The target is a nuclear transport factor 2 family protein from Sphingomonadales.

Target sequence: MTNLTEFAQQWIDDWNSHVLERVLDHYSEDAEFRSPFAEKRTGNGIVKGKAALRNSWGPAFALRPNLKFTLKNCFVGHRTLAIHYSDELGREVIETLVFDENGKATFGSGCYA

Starting antibody Fv, numbered sequentially along each chain: VH: QVQLQESGPGLVKPSETLSLTCSVSGGSPGDYYQTWIRQPPGKGLEWVGYISHDESTNYNPSLKSRITISVAPSKNHFSLELTSMTAADTAVYYCARVEILMYVKEAYWGQGTLVTVSS VL: DIVMTQSPVSLPVTPGEPASISCNSSQSLLVPHNINLLDWYLQKPGQSPKLMIYLASYRVFGVPDRFSGSGSGTDFTLKISRVEAEDVGVYYCMQSLGGIFTFGPGTRVDIK

This is the structural model for those sequences.
């Protein structure tokens, strides 16, 4: 990963493509993701592994066919990126990603207004 | 914690308009739709129509000319009007709210109210 | 117009044994990303319907894992791996293609 600001826009573009595998390609096989929506779906807000993540996010595009994220800003740290975006309903989100040395996200956390 | 409750007349005369209201408390903002479903005694479920969070509507094509679904400005209740009632419209009428929370779908139902069309 | 059918109409079951309910749609319910617009509802005696499974295979939180949904296109199945007494009621599939909803006619599950 050579430019996390460019990654932020690519991550948004991949979500907006509605092709789940384009999103998942950014994540390591052992990635951990945290979300209050994961908790609401399963009773456990921590999703471990790319296979579990695929299953967790699978319904998104069918349930929200007009899903569209708009990048607002991003903040860069050490192998860490915070993406500030809004969705098509105006909901504000901070997505935090932590990367390994190969540029794959090993950790993600969705935080909502 | 989402709660829905139907209210309205239990008896409607033939050719008159049914007017039902569903009160809604505890719902999440965002993407949702609020729907009416009916069930004639001893029979299956029939979808009547819905109104979405953006107030767009979709109606059962077989009933479409007779249906109006609307939401109060406060958004704490939504209503069904069904015109030209006949005996075939006798049913338990349910209101429901379906919420979409990113990749999660949840549905909440009222208890239902029996509407009888007198002969 | 999409026609939904279910079989069997009535399914007597013995507690502890598996059960299987079929739902068929006159048109494919498959949409992009291998997702099927088919939901399953249970209406227990004297109660309002409850959503059990959405998009053919995704269980609603709190629904026991003995319930599973499968199928694609026009043919769908709801399975109960070990039936319990509280599982009695009428099971309905529902399609939502194009924002127009159609329920199947229902399958009544009763204890033998």
């Amino acid at each position: 990963m050579t430019n996390l600001t460019e990654f932020a826009q690519q991550w948004i573009d991949d979500w907006n493509s509605h092709v789940l595998e384009r999103v998942l390609d950014h994540y390591s096989e052992d990635a951990e993701f945290r979300s209050p929506f994961a908790e609401k779906r399963t009773g456990n807000g921590i999703v471990k592994g790319k296979a579990a993540l695929r299953n967790s996010w699978g319904p998104a595009f069918a349930l929200r066919p007009n899903l569209k994220f708009t990048l607002k800003n991003c903040f860069v740290g050490h192998r860490t990126l915070a993406i500030h975006y809004s969705d098509e309903l105006g909901r504000e989100v901070i997505e935090t990603l932590v990367f390994d040395e190969n540029g794959k996200a090993t950790f993600g956390s969705g935080c909502y207004a | 914690q989402v709660q829905l409750q139907e209210s309205g007349p239990g008896l409607v005369k033939p050719s008159e308009t049914l007017s039902l209201t569903c009160s809604v408390s505890g719902g999440s903002p965002g993407d949702y739709y609020q729907t009416w479903i009916r069930q004639p005694p001893g029979k299956g479920l029939e979808w009547v129509g819905y109104i979405s969070h953006d107030e767009s509507t979709n109606y059962n094509p077989s009933l479409k000319s007779r249906i109006t679904i609307s939401v109060a400005p406060s958004k704490n209740h939504f209503s069904l009007e069904l015109t030209s009632m006949t005996a075939a419209d006798t049913a338990v009428y349910y209101c429901a709210r379906v919420e979409i929370l990113m990749y999660v779908k949840e549905a909440y139902w009222g208890q239902g109210t029996l509407v009888t069309v007198s002969s | 117009d999409i026609v939904m059918t279910q079989s069997p109409v009535s399914l007597p079951v013995t507690p502890g044994e598996p059960a299987s309910i079929s739902c068929n749609s006159s048109q494919s319910l498959l949409v992009p990303h291998n997702i099927n617009l088919l939901d399953w509802y249970l209406q227990k005696p004297g109660q309002s319907p409850k959503l059990m499974i959405y998009l053919a295979s995704y269980r609603v939180f709190g629904v026991p894992d003995r319930f599973s949904g499968s199928g694609s296109g026009t043919d769908f199945t709801l399975k109960i791996s070990r039936v319990e007494a509280e599982d009695v009621g009428v099971y309905y599939c529902m399609q939502s293609l194009g924002g127009i909803f159609t329920f199947g006619p229902g399958t009544r599950v009763d204890i033998k």

All structures and binding outcomes here are computational predictions, not measurements.

## Variant 1

Heavy-chain Y103I+E106W with light-chain Y58W is predicted to be neutral, so the starting design remains the reference. In CDR-H3, Tyr103 hydrogen-bonds to target Ser35 and the Ala38 backbone and lies against Phe37 and Trp57; isoleucine reaches only target Arg41 and Ala60. Heavy-chain Trp106 gives up a salt bridge to target Lys40, while light-chain Trp58 keeps tyrosine's partners. The contacts do not explain why these losses cost so little.

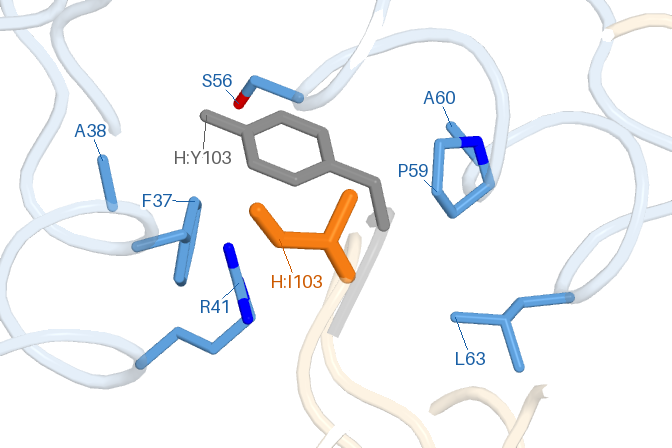
Heavy-chain Y103I near target Phe37, Arg41 and Ala60, with the old side chain gray, the new one orange and target residues blue. In every panel, a dashed line is a polar contact in that particular model; only those that persist from model to model count as bonds in the text.

## Variant 2

Heavy-chain I100K with light-chain I35M+I100V is predicted to bind far more tightly and becomes the reference. Heavy-chain Lys100 trades packing against target Leu63 and Arg64 for a hydrogen bond to the Leu63 backbone. In CDR-L1, the longer Met35 keeps target Ala62 and adds Gly58, where the helix has no side chain in the way. Light-chain position 100 makes no lasting contact before or after. Either new interaction may help, but neither is tested alone.

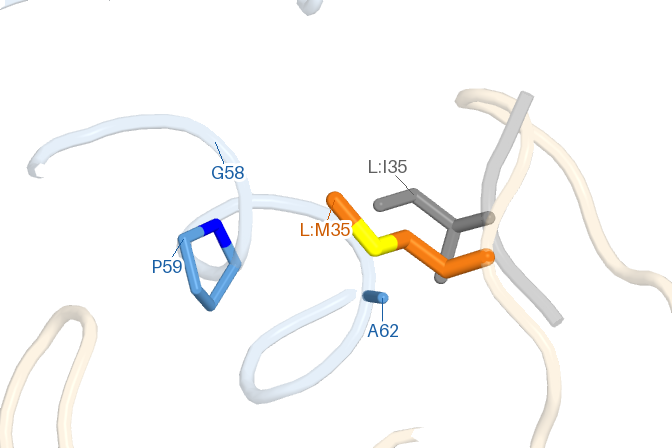
Light-chain I35M beside target Gly58, Pro59 and Ala62.

## Variant 3

Heavy-chain Y103L with light-chain Y54G is expected to be a much weaker binder. Leucine cannot make Tyr103's side-chain hydrogen bonds, and glycine removes a framework ring resting on target Leu63. The model cannot place this variant reliably, so its new contacts are unknown.

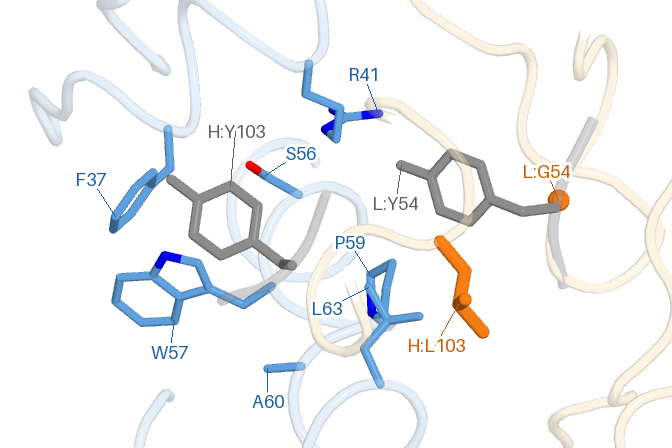
Heavy-chain Y103L and light-chain Y54G overlaid on the reference pose, near target Phe37, Trp57 and Leu63.

## Variant 4

Heavy-chain L101I with light-chain Y58I is predicted to be strongly deleterious. In CDR-H3, Ile101 keeps target Phe37 but loses Lys40, and neighboring heavy-chain Met102 loses target Phe69. In CDR-L2, Ile58 retains target Pro59 and adds Arg41. Branching close to the backbone may fit poorly at either site.

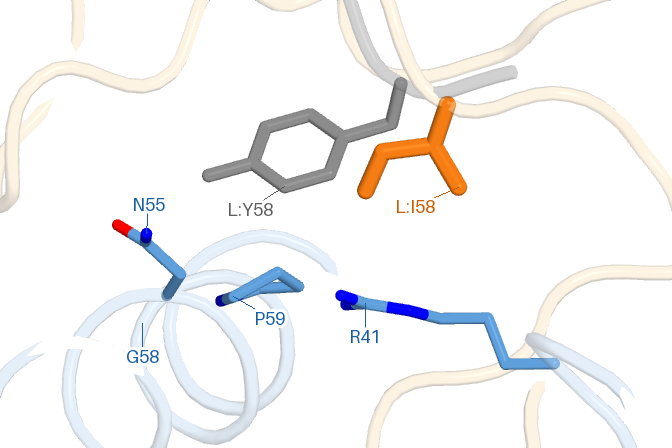
Light-chain Y58I near target Arg41 and Pro59.

## Variant 5

Light-chain L55W+Y58F is much less likely to bind, by the model. Leu55 of CDR-L2 nestles against target Pro59, Ala62 and Leu63, where tryptophan may be too bulky. Light-chain Phe58 removes the hydroxyl from a ring touching target Pro59. No dependable complex emerges to show which matters.

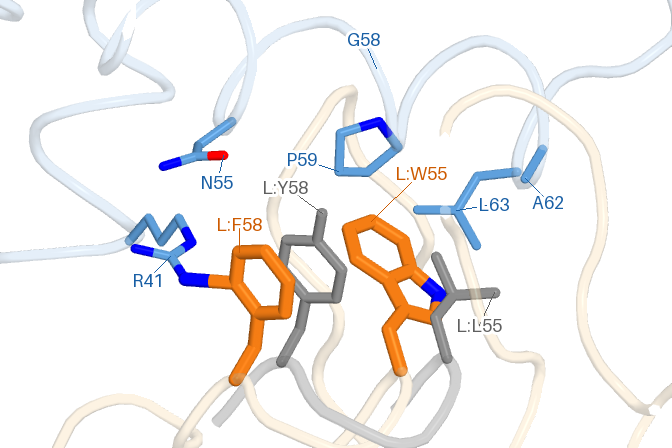
Light-chain L55W+Y58F beside target Pro59, Ala62 and Leu63.

## Variant 6

Heavy-chain Y103W with light-chain Y58Q is predicted to bind far more weakly. Trp103 adds packing against target Phe33 but replaces the hydrogen bonds to Ser35 and Ala38 with one to the Ser56 backbone. Gln58 keeps target Pro59 and hydrogen-bonds to Arg41. Crowding by the larger heavy-chain ring, or loss of the light-chain ring, may outweigh these gains.

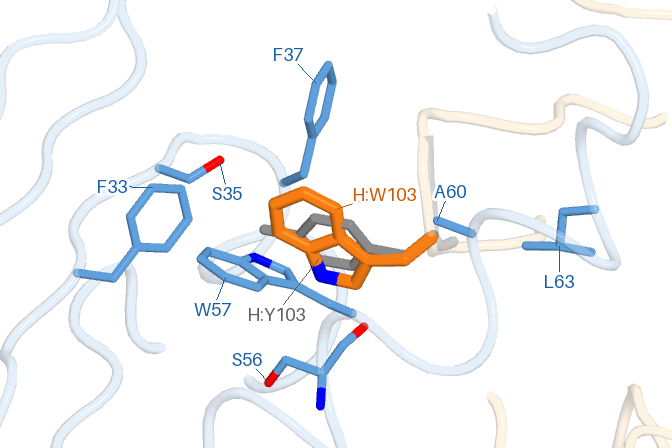
Heavy-chain Y103W among target Phe33, Ser35, Phe37, Ser56 and Trp57.

## Variant 7

Heavy-chain G30L+K105V with light-chain Y58Q is predicted to be damaging. Leu30 in CDR-H1 reaches target Arg91, whereas glycine only grazed Leu89. Heavy-chain Val105 keeps target Leu63, light-chain Gln58 again bonds to target Arg41, and heavy-chain Asp31 gains a salt bridge to target Arg64. These added contacts leave the decline unexplained.

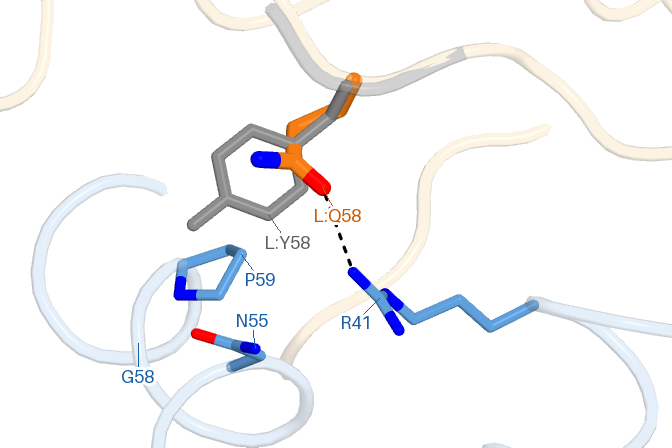
Light-chain Y58Q near target Arg41, Asn55 and Pro59.

## Variant 8

Light-chain H33N+N34G is expected to be a stronger binder, and both swaps join the reference. In CDR-L1, Asn33 preserves histidine's hydrogen bond to the target His18 backbone while shedding its packing against His18 and Phe61. Light-chain position 34 has no stable contact either way, though glycine may let the loop settle differently. Elsewhere, light-chain Tyr58 gains a hydrogen bond to the target Asn55 backbone.

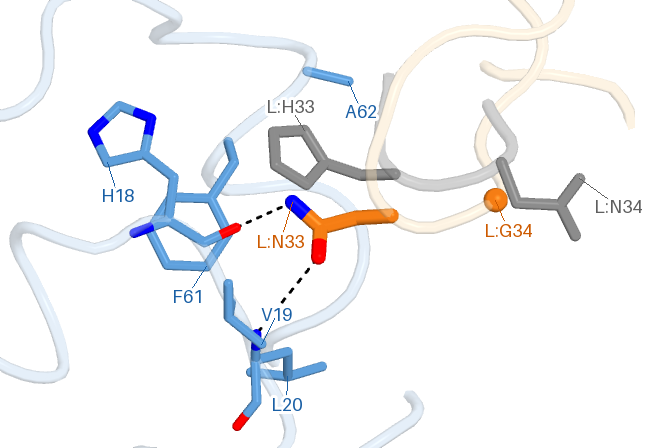
Light-chain H33N+N34G near target His18, Leu20 and Phe61.

## Variant 9

For heavy-chain V104L+E106L with light-chain N33F, the prediction is much weaker binding. The heavy-chain swaps enlarge a residue lying against target Phe37 and Arg41 and remove the charge paired with target Lys40. Light-chain Phe33 has no polar group to bond to the target His18 backbone. The new binding geometry is uncertain.

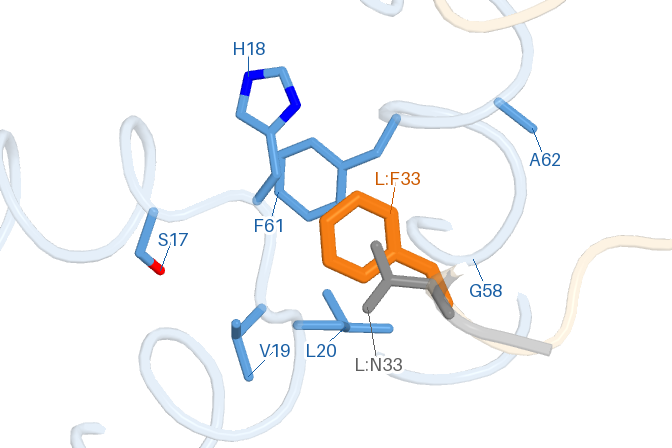
Light-chain N33F overlaid on the reference pose, near target His18, Val19 and Leu20.

## Variant 10

Light-chain V31I+Y54K is predicted to be severely damaging. Val31 only brushes target Ala62, whereas Tyr54 covers target Pro59 and Leu63. Losing that ring may leave the nonpolar patch poorly covered, as with Y54G, but there is no trustworthy pose to check.

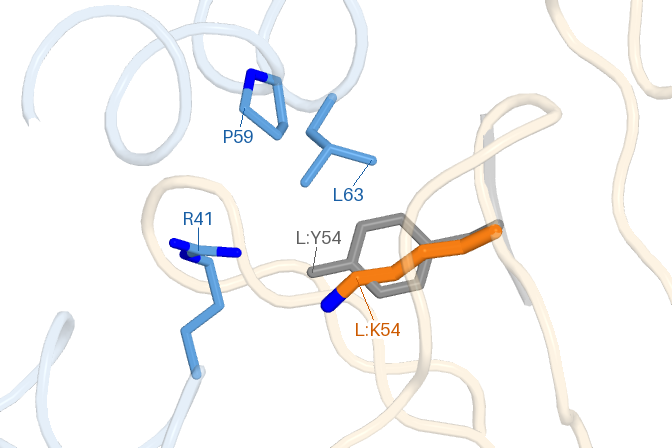
Light-chain Y54K overlaid on the reference pose, near target Arg41, Pro59 and Leu63.

## Variant 11

Heavy-chain K100W+V104E with light-chain F61Q is far less likely to bind, by the model. The heavy chain loses the lysine bonded to target Leu63 and gains a charge where valine met target Phe37 and Arg41. The light chain loses a ring spanning target Arg41, Thr42 and Gly43. Without a reliable placement, the cause stays open.

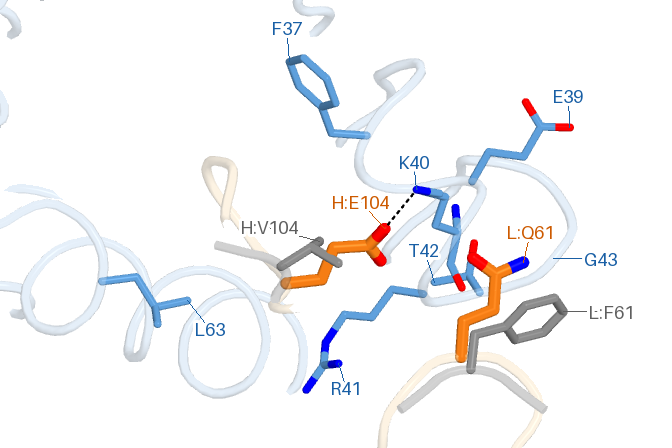
Heavy-chain V104E and light-chain F61Q near target Phe37, Arg41, Thr42 and Gly43.

## Variant 12

Heavy-chain E99D+V104T+A107V is predicted to be beneficial and is carried forward as the reference. Thr104, valine-sized but polar, keeps target Arg41 and exchanges Phe37 for Lys40, charged neighbors that may suit its hydroxyl. Heavy-chain Tyr103 loses its hydrogen bonds but gains packing against target Phe33 and Arg41. Heavy-chain positions 99 and 107 make no persistent target contact, yet could contribute by reshaping CDR-H3.

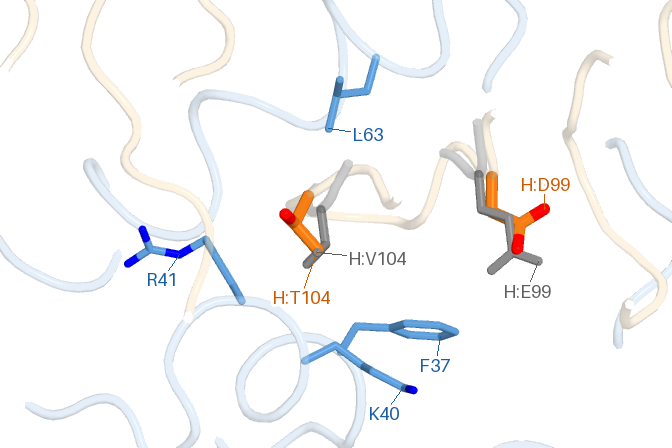
Heavy-chain E99D+V104T with target Phe37, Lys40 and Arg41.

## Variant 13

Heavy-chain T104W with light-chain V31M is expected to be a far weaker binder. Trp104 adds target Phe37 to threonine's partners, while heavy-chain Leu101 loses that same residue, suggesting that the large ring displaces its neighbor. Light-chain Met31 makes fuller contact with target Ala62, though it may share the blame.

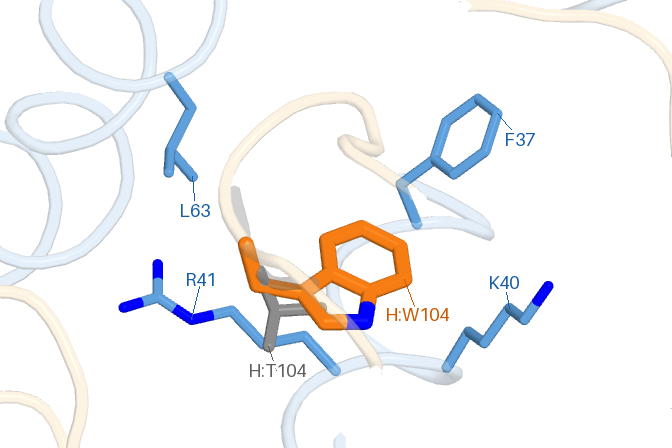
Heavy-chain T104W beside target Phe37, Lys40 and Arg41.

## Variant 14

Heavy-chain G30M with light-chain N33G is predicted to bind more weakly. In the reference, Asn33 hydrogen-bonds to the backbones of target His18 and Leu20, and glycine loses both bonds. Heavy-chain Met30 gains packing against target Leu89 and Arg91, which either fails to compensate or carries its own cost.

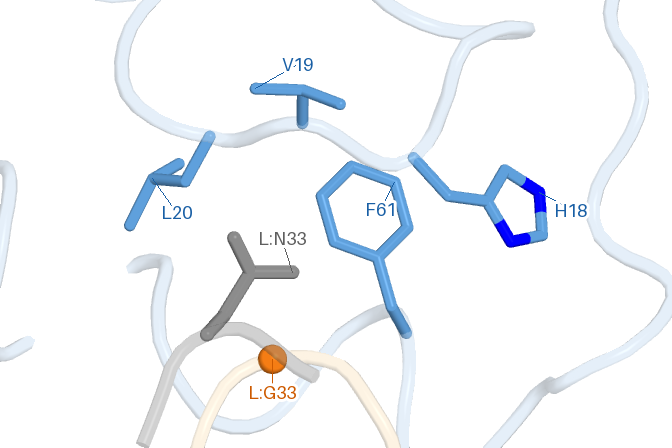
Light-chain N33G near target His18, Val19 and Leu20.

## Variant 15

Heavy-chain E55G+Y103F+E106T is predicted to be tolerated, with no clear gain, and the reference stands. Phe103 keeps most of tyrosine's packing, including target Phe33, Phe37 and Trp57, so the hydroxyl appears dispensable here. Thr106 drops the salt bridge to target Lys40, and position 55 in CDR-H2 has no lasting contact in either form.

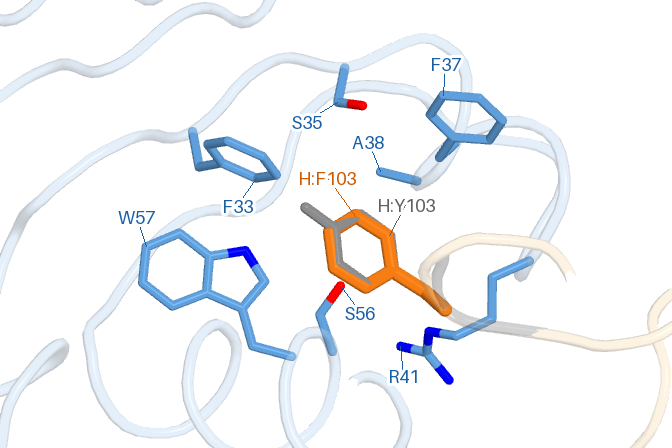
Heavy-chain Y103F among target Phe33, Phe37, Arg41 and Trp57.

## What the predictions favor

The best design is variant 12, predicted to bind far more tightly than the start, with a confidently modelled interface. It carries heavy-chain E99D+I100K+V104T+A107V and light-chain H33N+N34G+I35M+I100V.

Final sequence: VH: QVQLQESGPGLVKPSETLSLTCSVSGGSPGDYYQTWIRQPPGKGLEWVGYISHDESTNYNPSLKSRITISVAPSKNHFSLELTSMTAADTAVYYCARVDKLMYTKEVYWGQGTLVTVSS VL: DIVMTQSPVSLPVTPGEPASISCNSSQSLLVPNGMNLLDWYLQKPGQSPKLMIYLASYRVFGVPDRFSGSGSGTDFTLKISRVEAEDVGVYYCMQSLGGVFTFGPGTRVDIK

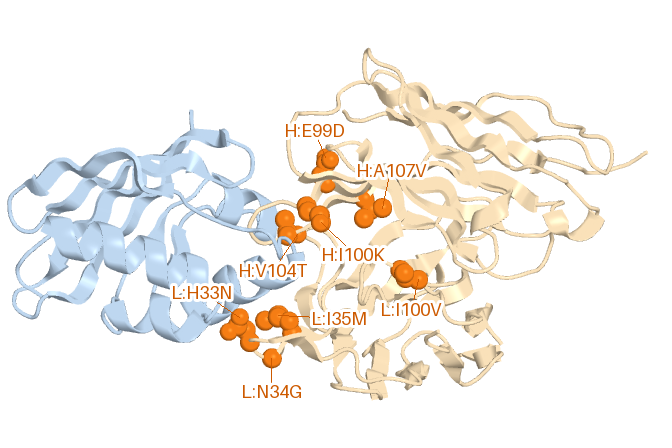
The final complex, with the target pale blue, the binder pale orange and side chains that differ from the start as orange spheres.

Every variant combines swaps, so preferences at single positions are inferences. In the heavy chain, the predictions favor a hydrophobic CDR-H3 tip, with Leu101, Met102 and Tyr103 against the target's aromatic cluster around Phe37. Position 103 can accommodate phenylalanine or isoleucine, although variants with leucine or tryptophan fare badly. Lysine suits position 100, and 104 is best kept small, as threonine or valine. The Glu106 salt bridge appears optional.

In the light chain, they favor Met35, Tyr54, Leu55 and an aromatic residue at 58 along the target helix from Asn55 to Leu63. Position 33 calls for a side chain, such as asparagine, that can hydrogen-bond to the target backbone at His18.

They disfavor bulk at heavy-chain 30 and 104 or light-chain 31 and 55, and loss of the ring at light-chain 54 or 58. Extra contacts alone are a poor guide, since several variants gain them and are still predicted to bind more weakly.